# Fitting a nanobody to a mixed polar and hydrophobic helical face

This site asks a binder to cover hydrophobic side chains without stranding the charged ones beside them. It is a mostly helical surface where leucine, isoleucine, valine and proline lie close to a lysine and a pair of aspartates. Shielding nonpolar groups from water generally pays, while burying a charge without a partner is costly.

The target is a ribosomal subunit interface protein from Candidatus Doudnabacteria, and the binder is a 112-residue nanobody. All structures and binding effects here come from computer modelling, and none is measured.

Target sequence: MNITIKTTNFKLTNAIREYVENKLKSLYRHSGKLQIARIELEFLETKHTGEKYRAEATVDAPHAVYRAESTMTDLYASIDTLIPKIVTQIEKNKEKSVSKNRKAQRELKAQQ

Starting nanobody: EVQLVESGGGLVQAGGSLRLSCVASGILISRNTMAWYRQPPGNERDWVATIGRNYIAYADSVKGRFTVSRDNAKNTLYLQMNSLEPEDTATYYCWDVDKLIWGQGTLVTVSS

This is the structural model for those sequences.
Amino acid sequence: MNITIKTTNFKLTNAIREYVENKLKSLYRHSGKLQIARIELEFLETKHTGEKYRAEATVDAPHAVYRAESTMTDLYASIDTLIPKIVTQIEKNKEKSVSKNRKAQRELKAQQ
Amino acid sequence: EVQLVESGGGLVQAGGSLRLSCVASGILISRNTMAWYRQPPGNERDWVATIGRNYIAYADSVKGRFTVSRDNAKNTLYLQMNSLEPEDTATYYCWDVDKLIWGQGTLVTVSS
């Protein structure tokens, strides 16, 4: 699975990158059909809401795109709460996705 | 095999307290990020609290009333719920964020 991480208003450290990659690795073990994960992390500060971190994941699979967003006061909590939201979407489409993915993967291998 | 078994739910009057337990087997909760979710009747699962290796986070709706903790020796995750209100009525689920495993849930009913 190809993972890209974009941060806004704060620095992407090695610790943050490793944390995100480890969480997505577990997700990939759960569903090996995931292709690309795009992660956006944003530091937000307003007079009314205070300091918060927005985390957004867009995950591509052969026949589906899963998307989740979470905004918490702790960055790691925001990342963690994305995972069950994505899992819920994958499980909701599990039987249909499995059938479509088998067919799509055979067709892709036949073209290569 | 990995299992999470919740207990401690029941009927309680508003203003009361309950302590939920989640006993884990096949994993060590001390190494994993663990969370509590709840599903109100007729609604989707909502995040309640997360305990990671270096942080604890709560949903705004439960801050100051709920406390998540774990006992590594007993391999058990806890949720102490105080000042309960009817809106807290839900099935409460334990979630291992790293292994992507849900428990079966324990029902909490808060009467006015």

Numbering runs sequentially along each chain and follows no antibody scheme. In the starting model, binder T33 in CDR1 hydrogen bonds to target K23, and binder Y55 in CDR2 lies by target D80. CDR3 contributes W95, V97, D98 and L100. From the framework, Y37 meets target P84, and W47 meets target M72 and T81.

Each trial makes one or more swaps in the baseline, meaning the best design so far, and is compared with it.

## 1. Y55->D + L100->P

Y55->D + L100->P gives a predicted loss. In the baseline, binder Y55 lies against target D74, Y76, A77 and D80 and hydrogen bonds to D80, while binder L100 covers target S26, H30 and V87. The variant cannot be placed reliably, so its new contacts are unknown. Aspartate probably suits the acidic surroundings poorly, and proline may distort CDR3, but the two effects cannot be separated. The starting design remains the baseline.

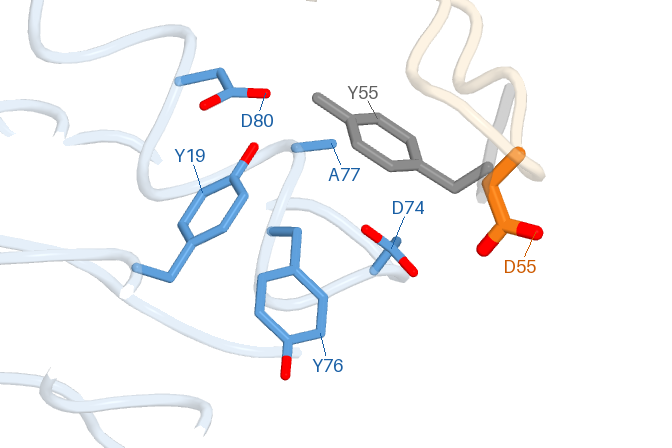
Y55->D overlaid on the baseline pose near target D74, Y76, A77 and D80, with the old side chain gray, the new one orange and target residues blue. In every panel, a dashed line is a polar contact in that particular model; the discussion ignores those that don't recur across predictions.

## 2. Y55->F + L100->I

With Y55->F + L100->I, the nanobody is predicted to bind much more weakly. Both swaps look conservative, yet no dependable binding arrangement emerges. Phenylalanine keeps the ring but lacks the hydroxyl, a likely donor to target D80. Isoleucine changes the shape facing target H30 and V87 while staying hydrophobic. The missing hydroxyl is a reasonable suspect, though this pair cannot establish that. Neither swap is kept.

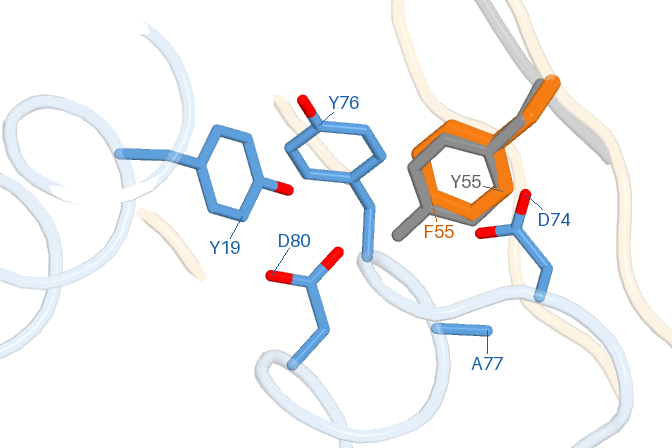
Y55->F laid onto the baseline pose beside target Y76, A77 and D80.

## 3. Y55->K

Y55->K on its own is computed to be strongly unfavorable. A lysine near target D74 and D80 could in principle form salt bridges, but the modelled complex becomes uncertain. Since nothing else changes, the loss belongs to this CDR2 position. I infer that a flexible, positive chain cannot replace a flat ring that covers the surface and positions a hydrogen bond. Y55 stays.

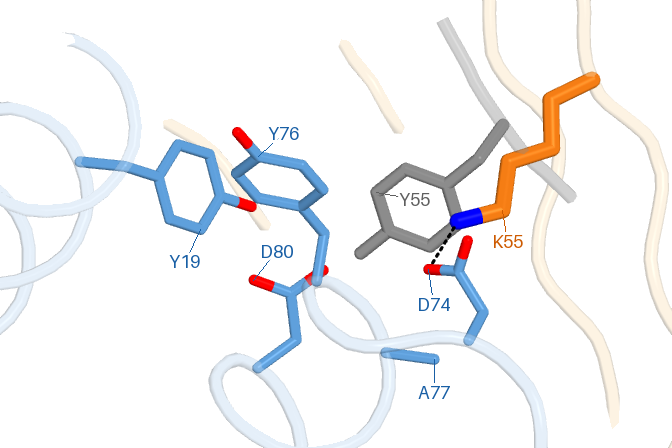
Y55->K with target D74, Y76, A77 and D80 nearby.

## 4. R53->L + L100->I

The combination R53->L + L100->I is predicted to be harmful. Binder R53, in CDR2, has no persistent contact with the target, and isoleucine retains the nonpolar character that L100 presents to target H30 and V87. The old contacts therefore offer little explanation, and the variant's placement is too doubtful to supply new ones. The baseline is unchanged.

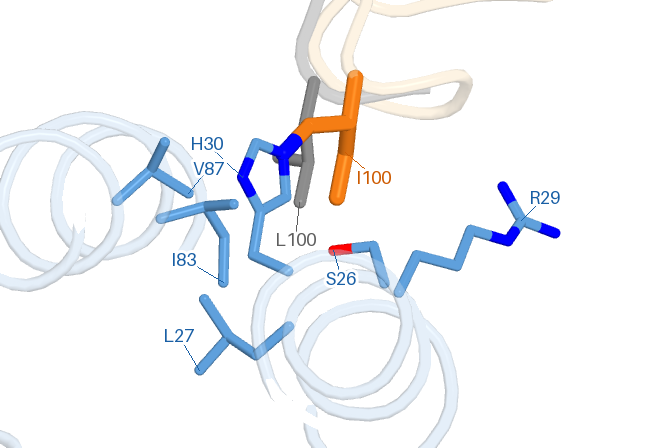
L100->I among target S26, L27, H30, I83 and V87.

## 5. Y55->V + V97->Y

A large predicted loss follows Y55->V + V97->Y. Valine at 55 has neither the reach of tyrosine nor a way to hydrogen bond to target D80. In CDR3, the compact V97 that rests against target I83 becomes a bulky aromatic. A gap at one spot and crowding at the other are plausible, although there is no trustworthy model of the complex to check. Both swaps are dropped.

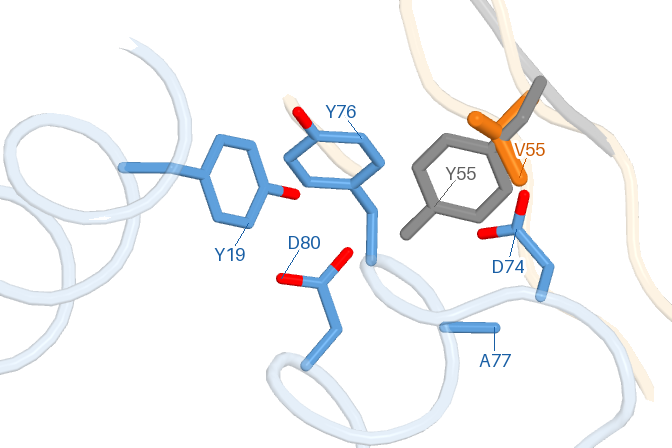
Y55->V superimposed on the baseline pose next to target D74, Y76 and D80.

## 6. T33->I + Y55->A

For T33->I + Y55->A, the prediction is much weaker binding. Isoleucine cannot make the side-chain hydrogen bond that threonine can offer target K23. Alanine removes both the ring and the hydroxyl from the patch around target D80. The variant finds no convincing position, perhaps because both charged residues lose a polar partner at once. The baseline stands.

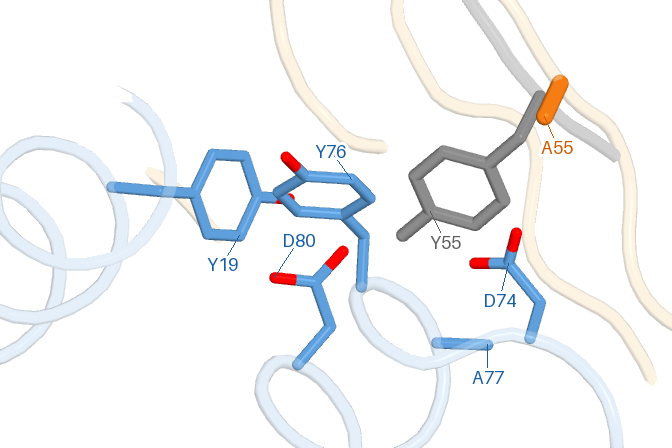
Y55->A mapped onto the baseline pose, facing target Y76, A77 and D80.

## 7. V97->E

V97->E alone produces a predicted loss. Binder V97 makes a hydrophobic contact with target I83, and the glutamate variant has no well-defined fit. Target K23 might seem to invite an acid, but binder D98 already pairs with it, and target D80 is also close. A carboxylate here probably pays for losing water and may repel its acidic neighbors. Valine is retained.

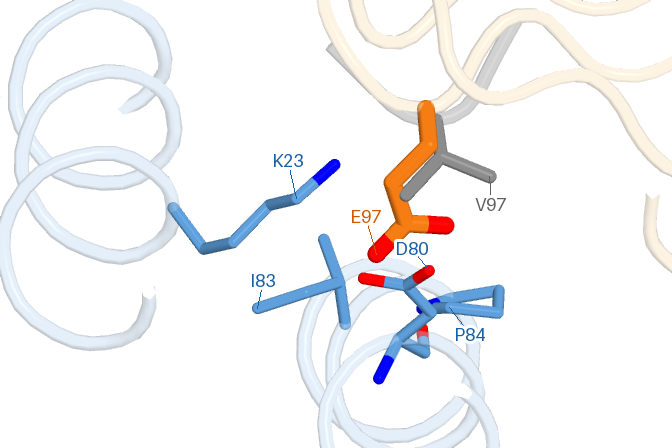
V97->E set in the baseline pose near target K23, D80, I83 and P84.

## 8. T33->I + L100->D

Together, T33->I + L100->D are predicted to be very harmful. The first removes a hydroxyl next to target K23, and the second puts a charge where leucine covers target H30 and V87, with the acidic target E91 nearby. Each seems to bring the opposite chemistry to what its surroundings suit. The binding geometry is unresolved, and neither swap can be singled out or carried forward.

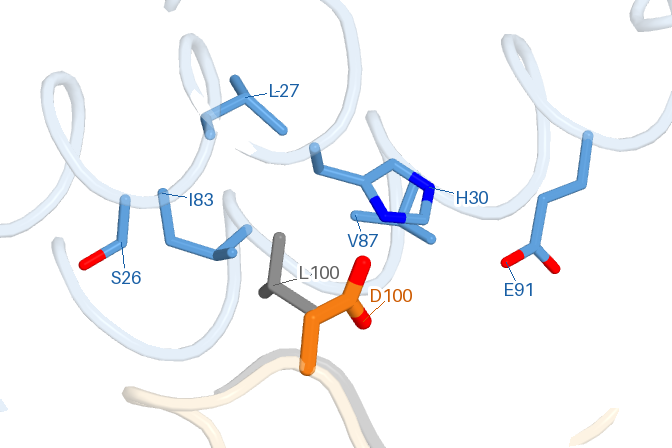
L100->D overlaid on the baseline pose near target H30, I83, V87 and E91.

## 9. Y55->L + D98->S

Y55->L + D98->S comes out as a large predicted loss. Binder D98, in CDR3, forms a salt bridge with target K23 and a backbone hydrogen bond with target S26. Serine could preserve a backbone interaction but not the charge pair, while leucine at 55 offers nothing polar to target D80. No credible complex results. Because changing Y55 is already costly alone, this says little about D98 itself. Both original residues stay.

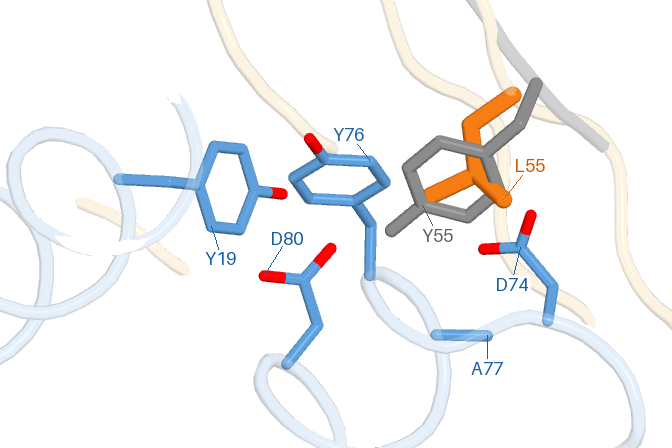
Y55->L placed in the baseline pose alongside target D74, A77 and D80.

## 10. Y55->E + D98->Q

The double swap Y55->E + D98->Q is computed to be highly unfavorable. Glutamine neutralizes the partner of target K23, and glutamate replaces the tyrosine beside target D74 and D80. The binder's net charge is unchanged, but its acid probably moves from an attractive setting to a repulsive one. The model leaves the new contacts undetermined, and the baseline holds.

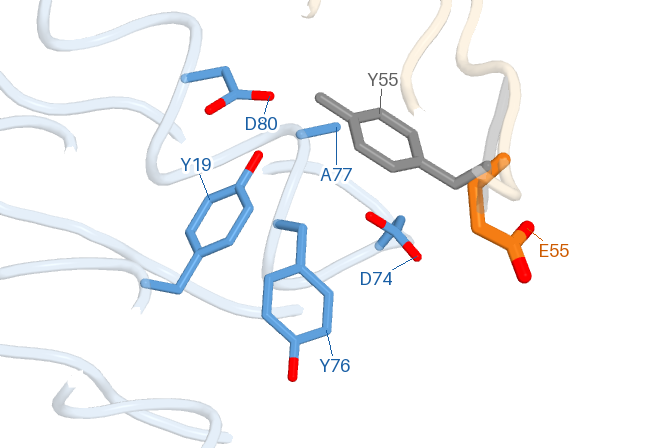
Y55->E projected onto the baseline pose between target D74 and D80.

## 11. V97->Q + L100->N

A nanobody carrying V97->Q + L100->N is predicted to bind far more weakly. These CDR3 residues originally meet target I83 and V87 with hydrocarbon side chains. Amides need hydrogen-bonding partners, which those target side chains cannot provide. With no reliable structure this remains an inference, but it suggests that even uncharged polar groups suit this patch poorly. The pair is discarded.

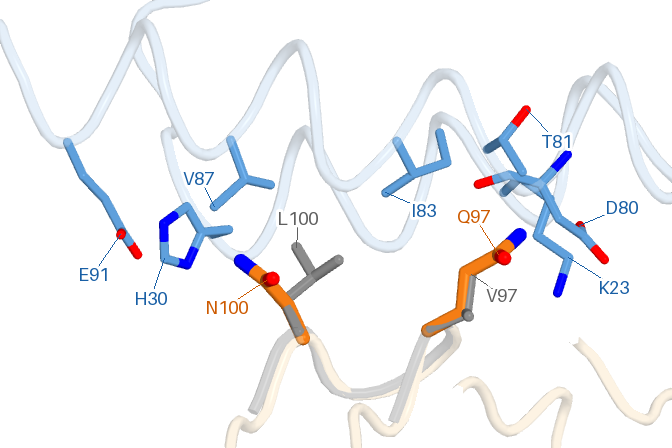
V97->Q + L100->N on the baseline pose, with target K23, H30, I83 and V87.

## 12. Y55->F + L100->R

Y55->F + L100->R yields a predicted loss. Phenylalanine again lacks a hydroxyl for target D80, and arginine brings a long, charged chain to the spot beside target H30 and V87. The drop is smaller than with isoleucine in trial 2, but neither variant docks convincingly, so contacts cannot account for the difference. The starting design is still the baseline.

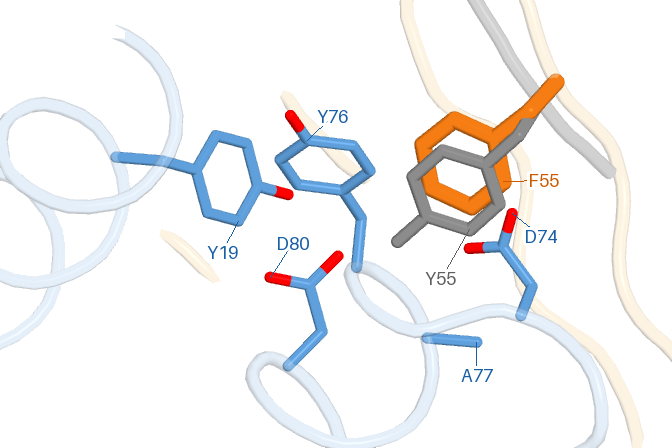
Y55->F drawn over the baseline pose near target Y19, Y76 and D80.

## 13. L100->M

By itself, L100->M is predicted to be harmful. Methionine is hydrophobic and similar in size to leucine, yet the contacts with target S26, H30 and V87 give way to an ambiguous placement. Hydrophobicity alone is apparently insufficient. An unbranched, flexible chain may fill this space less well and cost more to immobilize. The swap is not adopted.

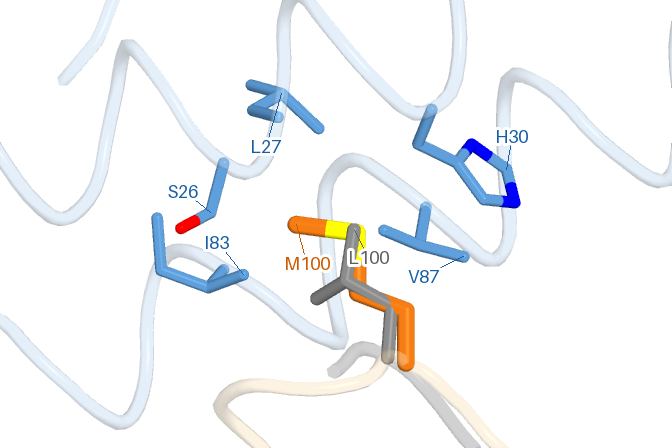
L100->M surrounded by target S26, L27, H30, I83 and V87.

## 14. Y55->I + D98->N

The predicted loss from Y55->I + D98->N is large. Asparagine nearly matches aspartate in shape but cannot form a salt bridge with target K23, and isoleucine gives up the ring and hydroxyl near target D80. The complex is again poorly defined. As in trials 9 and 10, the accompanying change at 55 obscures how much the charge at 98 matters. Nothing carries forward.

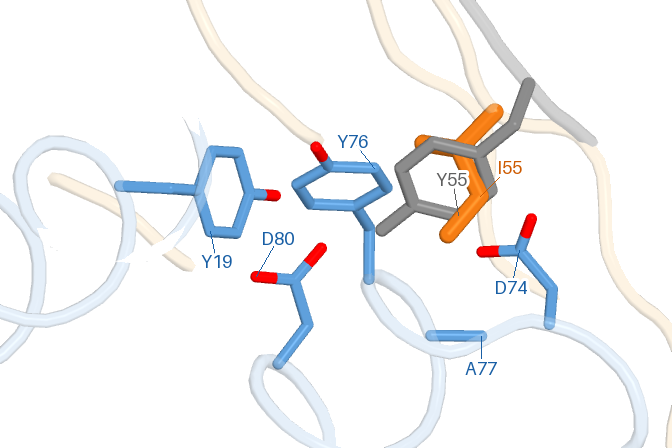
Y55->I overlaid on the baseline pose by target D74, Y76, A77 and D80.

## 15. W95->L

With W95->L, the nanobody is predicted to bind more tightly. The tryptophan in CDR3 touches target P84 and V87, whereas leucine keeps only the P84 contact. Meanwhile, binder L100 newly reaches target I83. A likely reading is that the smaller hydrophobe lets the loop settle differently against the helix, so a residue can touch less of the target while the whole interface benefits. This single swap enters the baseline.

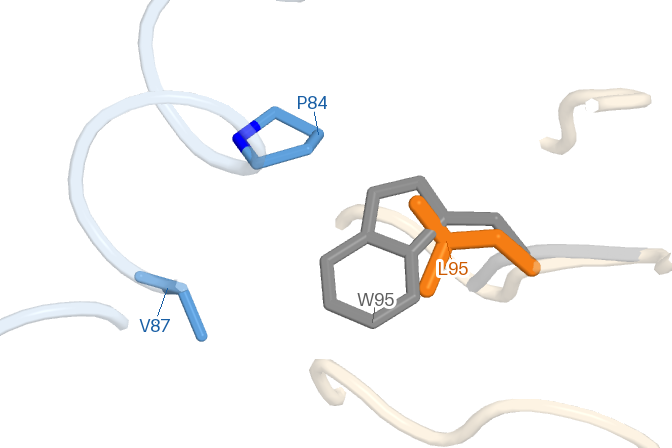
W95->L opposite target P84 and V87.

## 16. R53->P + L100->I

Added to the L95 baseline, R53->P + L100->I brings a predicted gain. R53 has no lasting target contact, and proline only grazes target Y19, though it may stiffen CDR2. L100 now meets target H30, I83 and V87, and isoleucine keeps these while extending to L27. Binder V97 also picks up contact with target I83 again.

L100->I was part of the predicted losses in trials 2 and 4, with different partner swaps and W95 still present. Its value may depend on that context, and it cannot be credited separately from proline. Both swaps join the baseline.

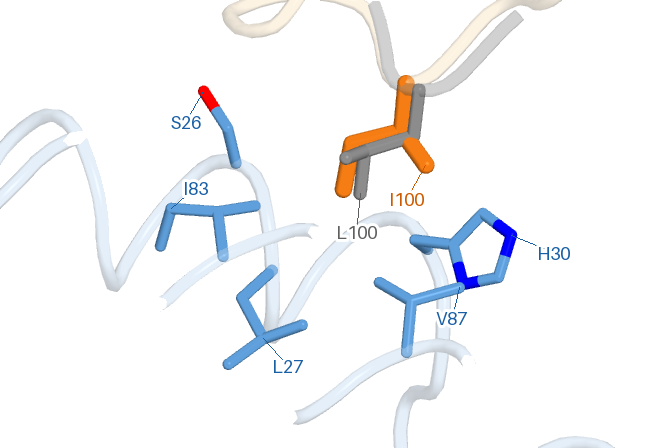
L100->I facing target L27, H30, I83 and V87.

## 17. T33->S + K99->A

T33->S + K99->A is computed to be favorable. In the current baseline, binder T33 hydrogen bonds to target K23 and D80 and presses against D80. Serine gives up that packing but keeps the hydrogen bonds and adds one to target Y19, perhaps because losing the methyl frees the hydroxyl to reorient. Binder V97 gains contact with target D80, and binder D98 now also lies against target K23.

Neither lysine nor alanine at CDR3 position 99 engages the target consistently. That swap could still act through loop shape or charge, so the credit goes to the pair. Both are kept.

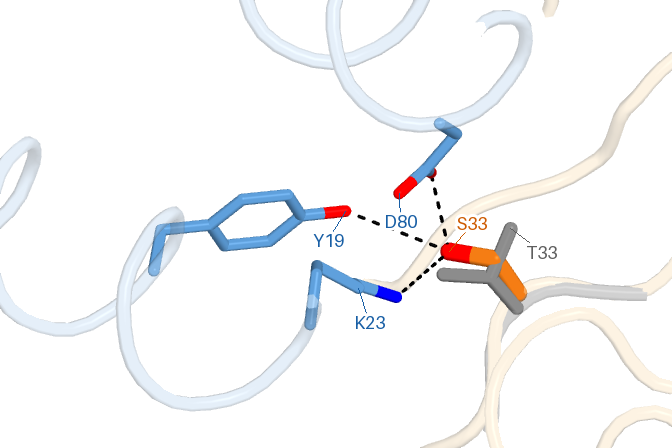
T33->S beside target Y19, K23 and D80.

## What this target wants from a binder

The best design carries T33->S + R53->P + W95->L + K99->A + L100->I. It is predicted to bind much more tightly than the starting nanobody, and its interface is modelled with confidence.

Final nanobody: EVQLVESGGGLVQAGGSLRLSCVASGILISRNSMAWYRQPPGNERDWVATIGPNYIAYADSVKGRFTVSRDNAKNTLYLQMNSLEPEDTATYYCLDVDAIIWGQGTLVTVSS

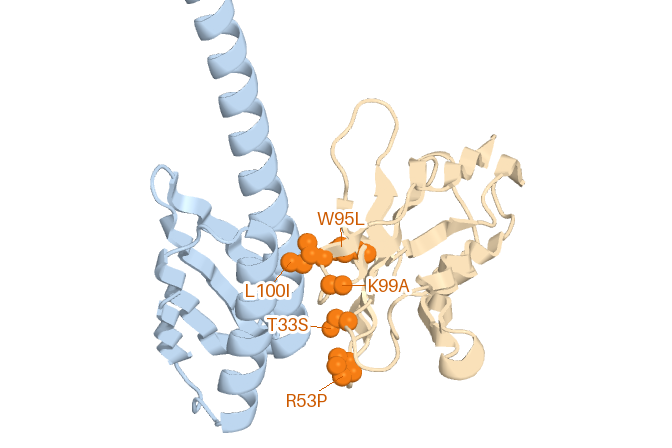
The final complex, with the target pale blue, the binder pale orange and side chains that differ from the start as orange spheres.

On the polar side, the predictions favor tyrosine at binder position 55, covering target D74, Y76 and A77 and hydrogen bonding to D80. Every variant replacing it shows a predicted loss, though only lysine is tried alone. They also favor a small hydroxyl-bearing residue at 33 for target Y19, K23 and D80. Aspartate at 98 pairs with target K23 and makes a backbone hydrogen bond to S26, but its importance is never isolated.

On the hydrophobic side, the predictions favor branched aliphatic residues in CDR3: L95 against target P84, V97 against I83 and D80, and I100 against L27, H30, I83 and V87. Framework W47 adds contact with target M72. P53 and A99 belong to favorable pairs but have little or no direct contact.

The predictions argue against replacing Y55, removing the hydroxyl at 33, or putting charges or amides at 97 and 100, with the caution that most of this evidence comes from paired swaps. Among hydrophobes, fit appears to count for more than bulk, since leucine is preferred to tryptophan at 95 and to methionine at 100.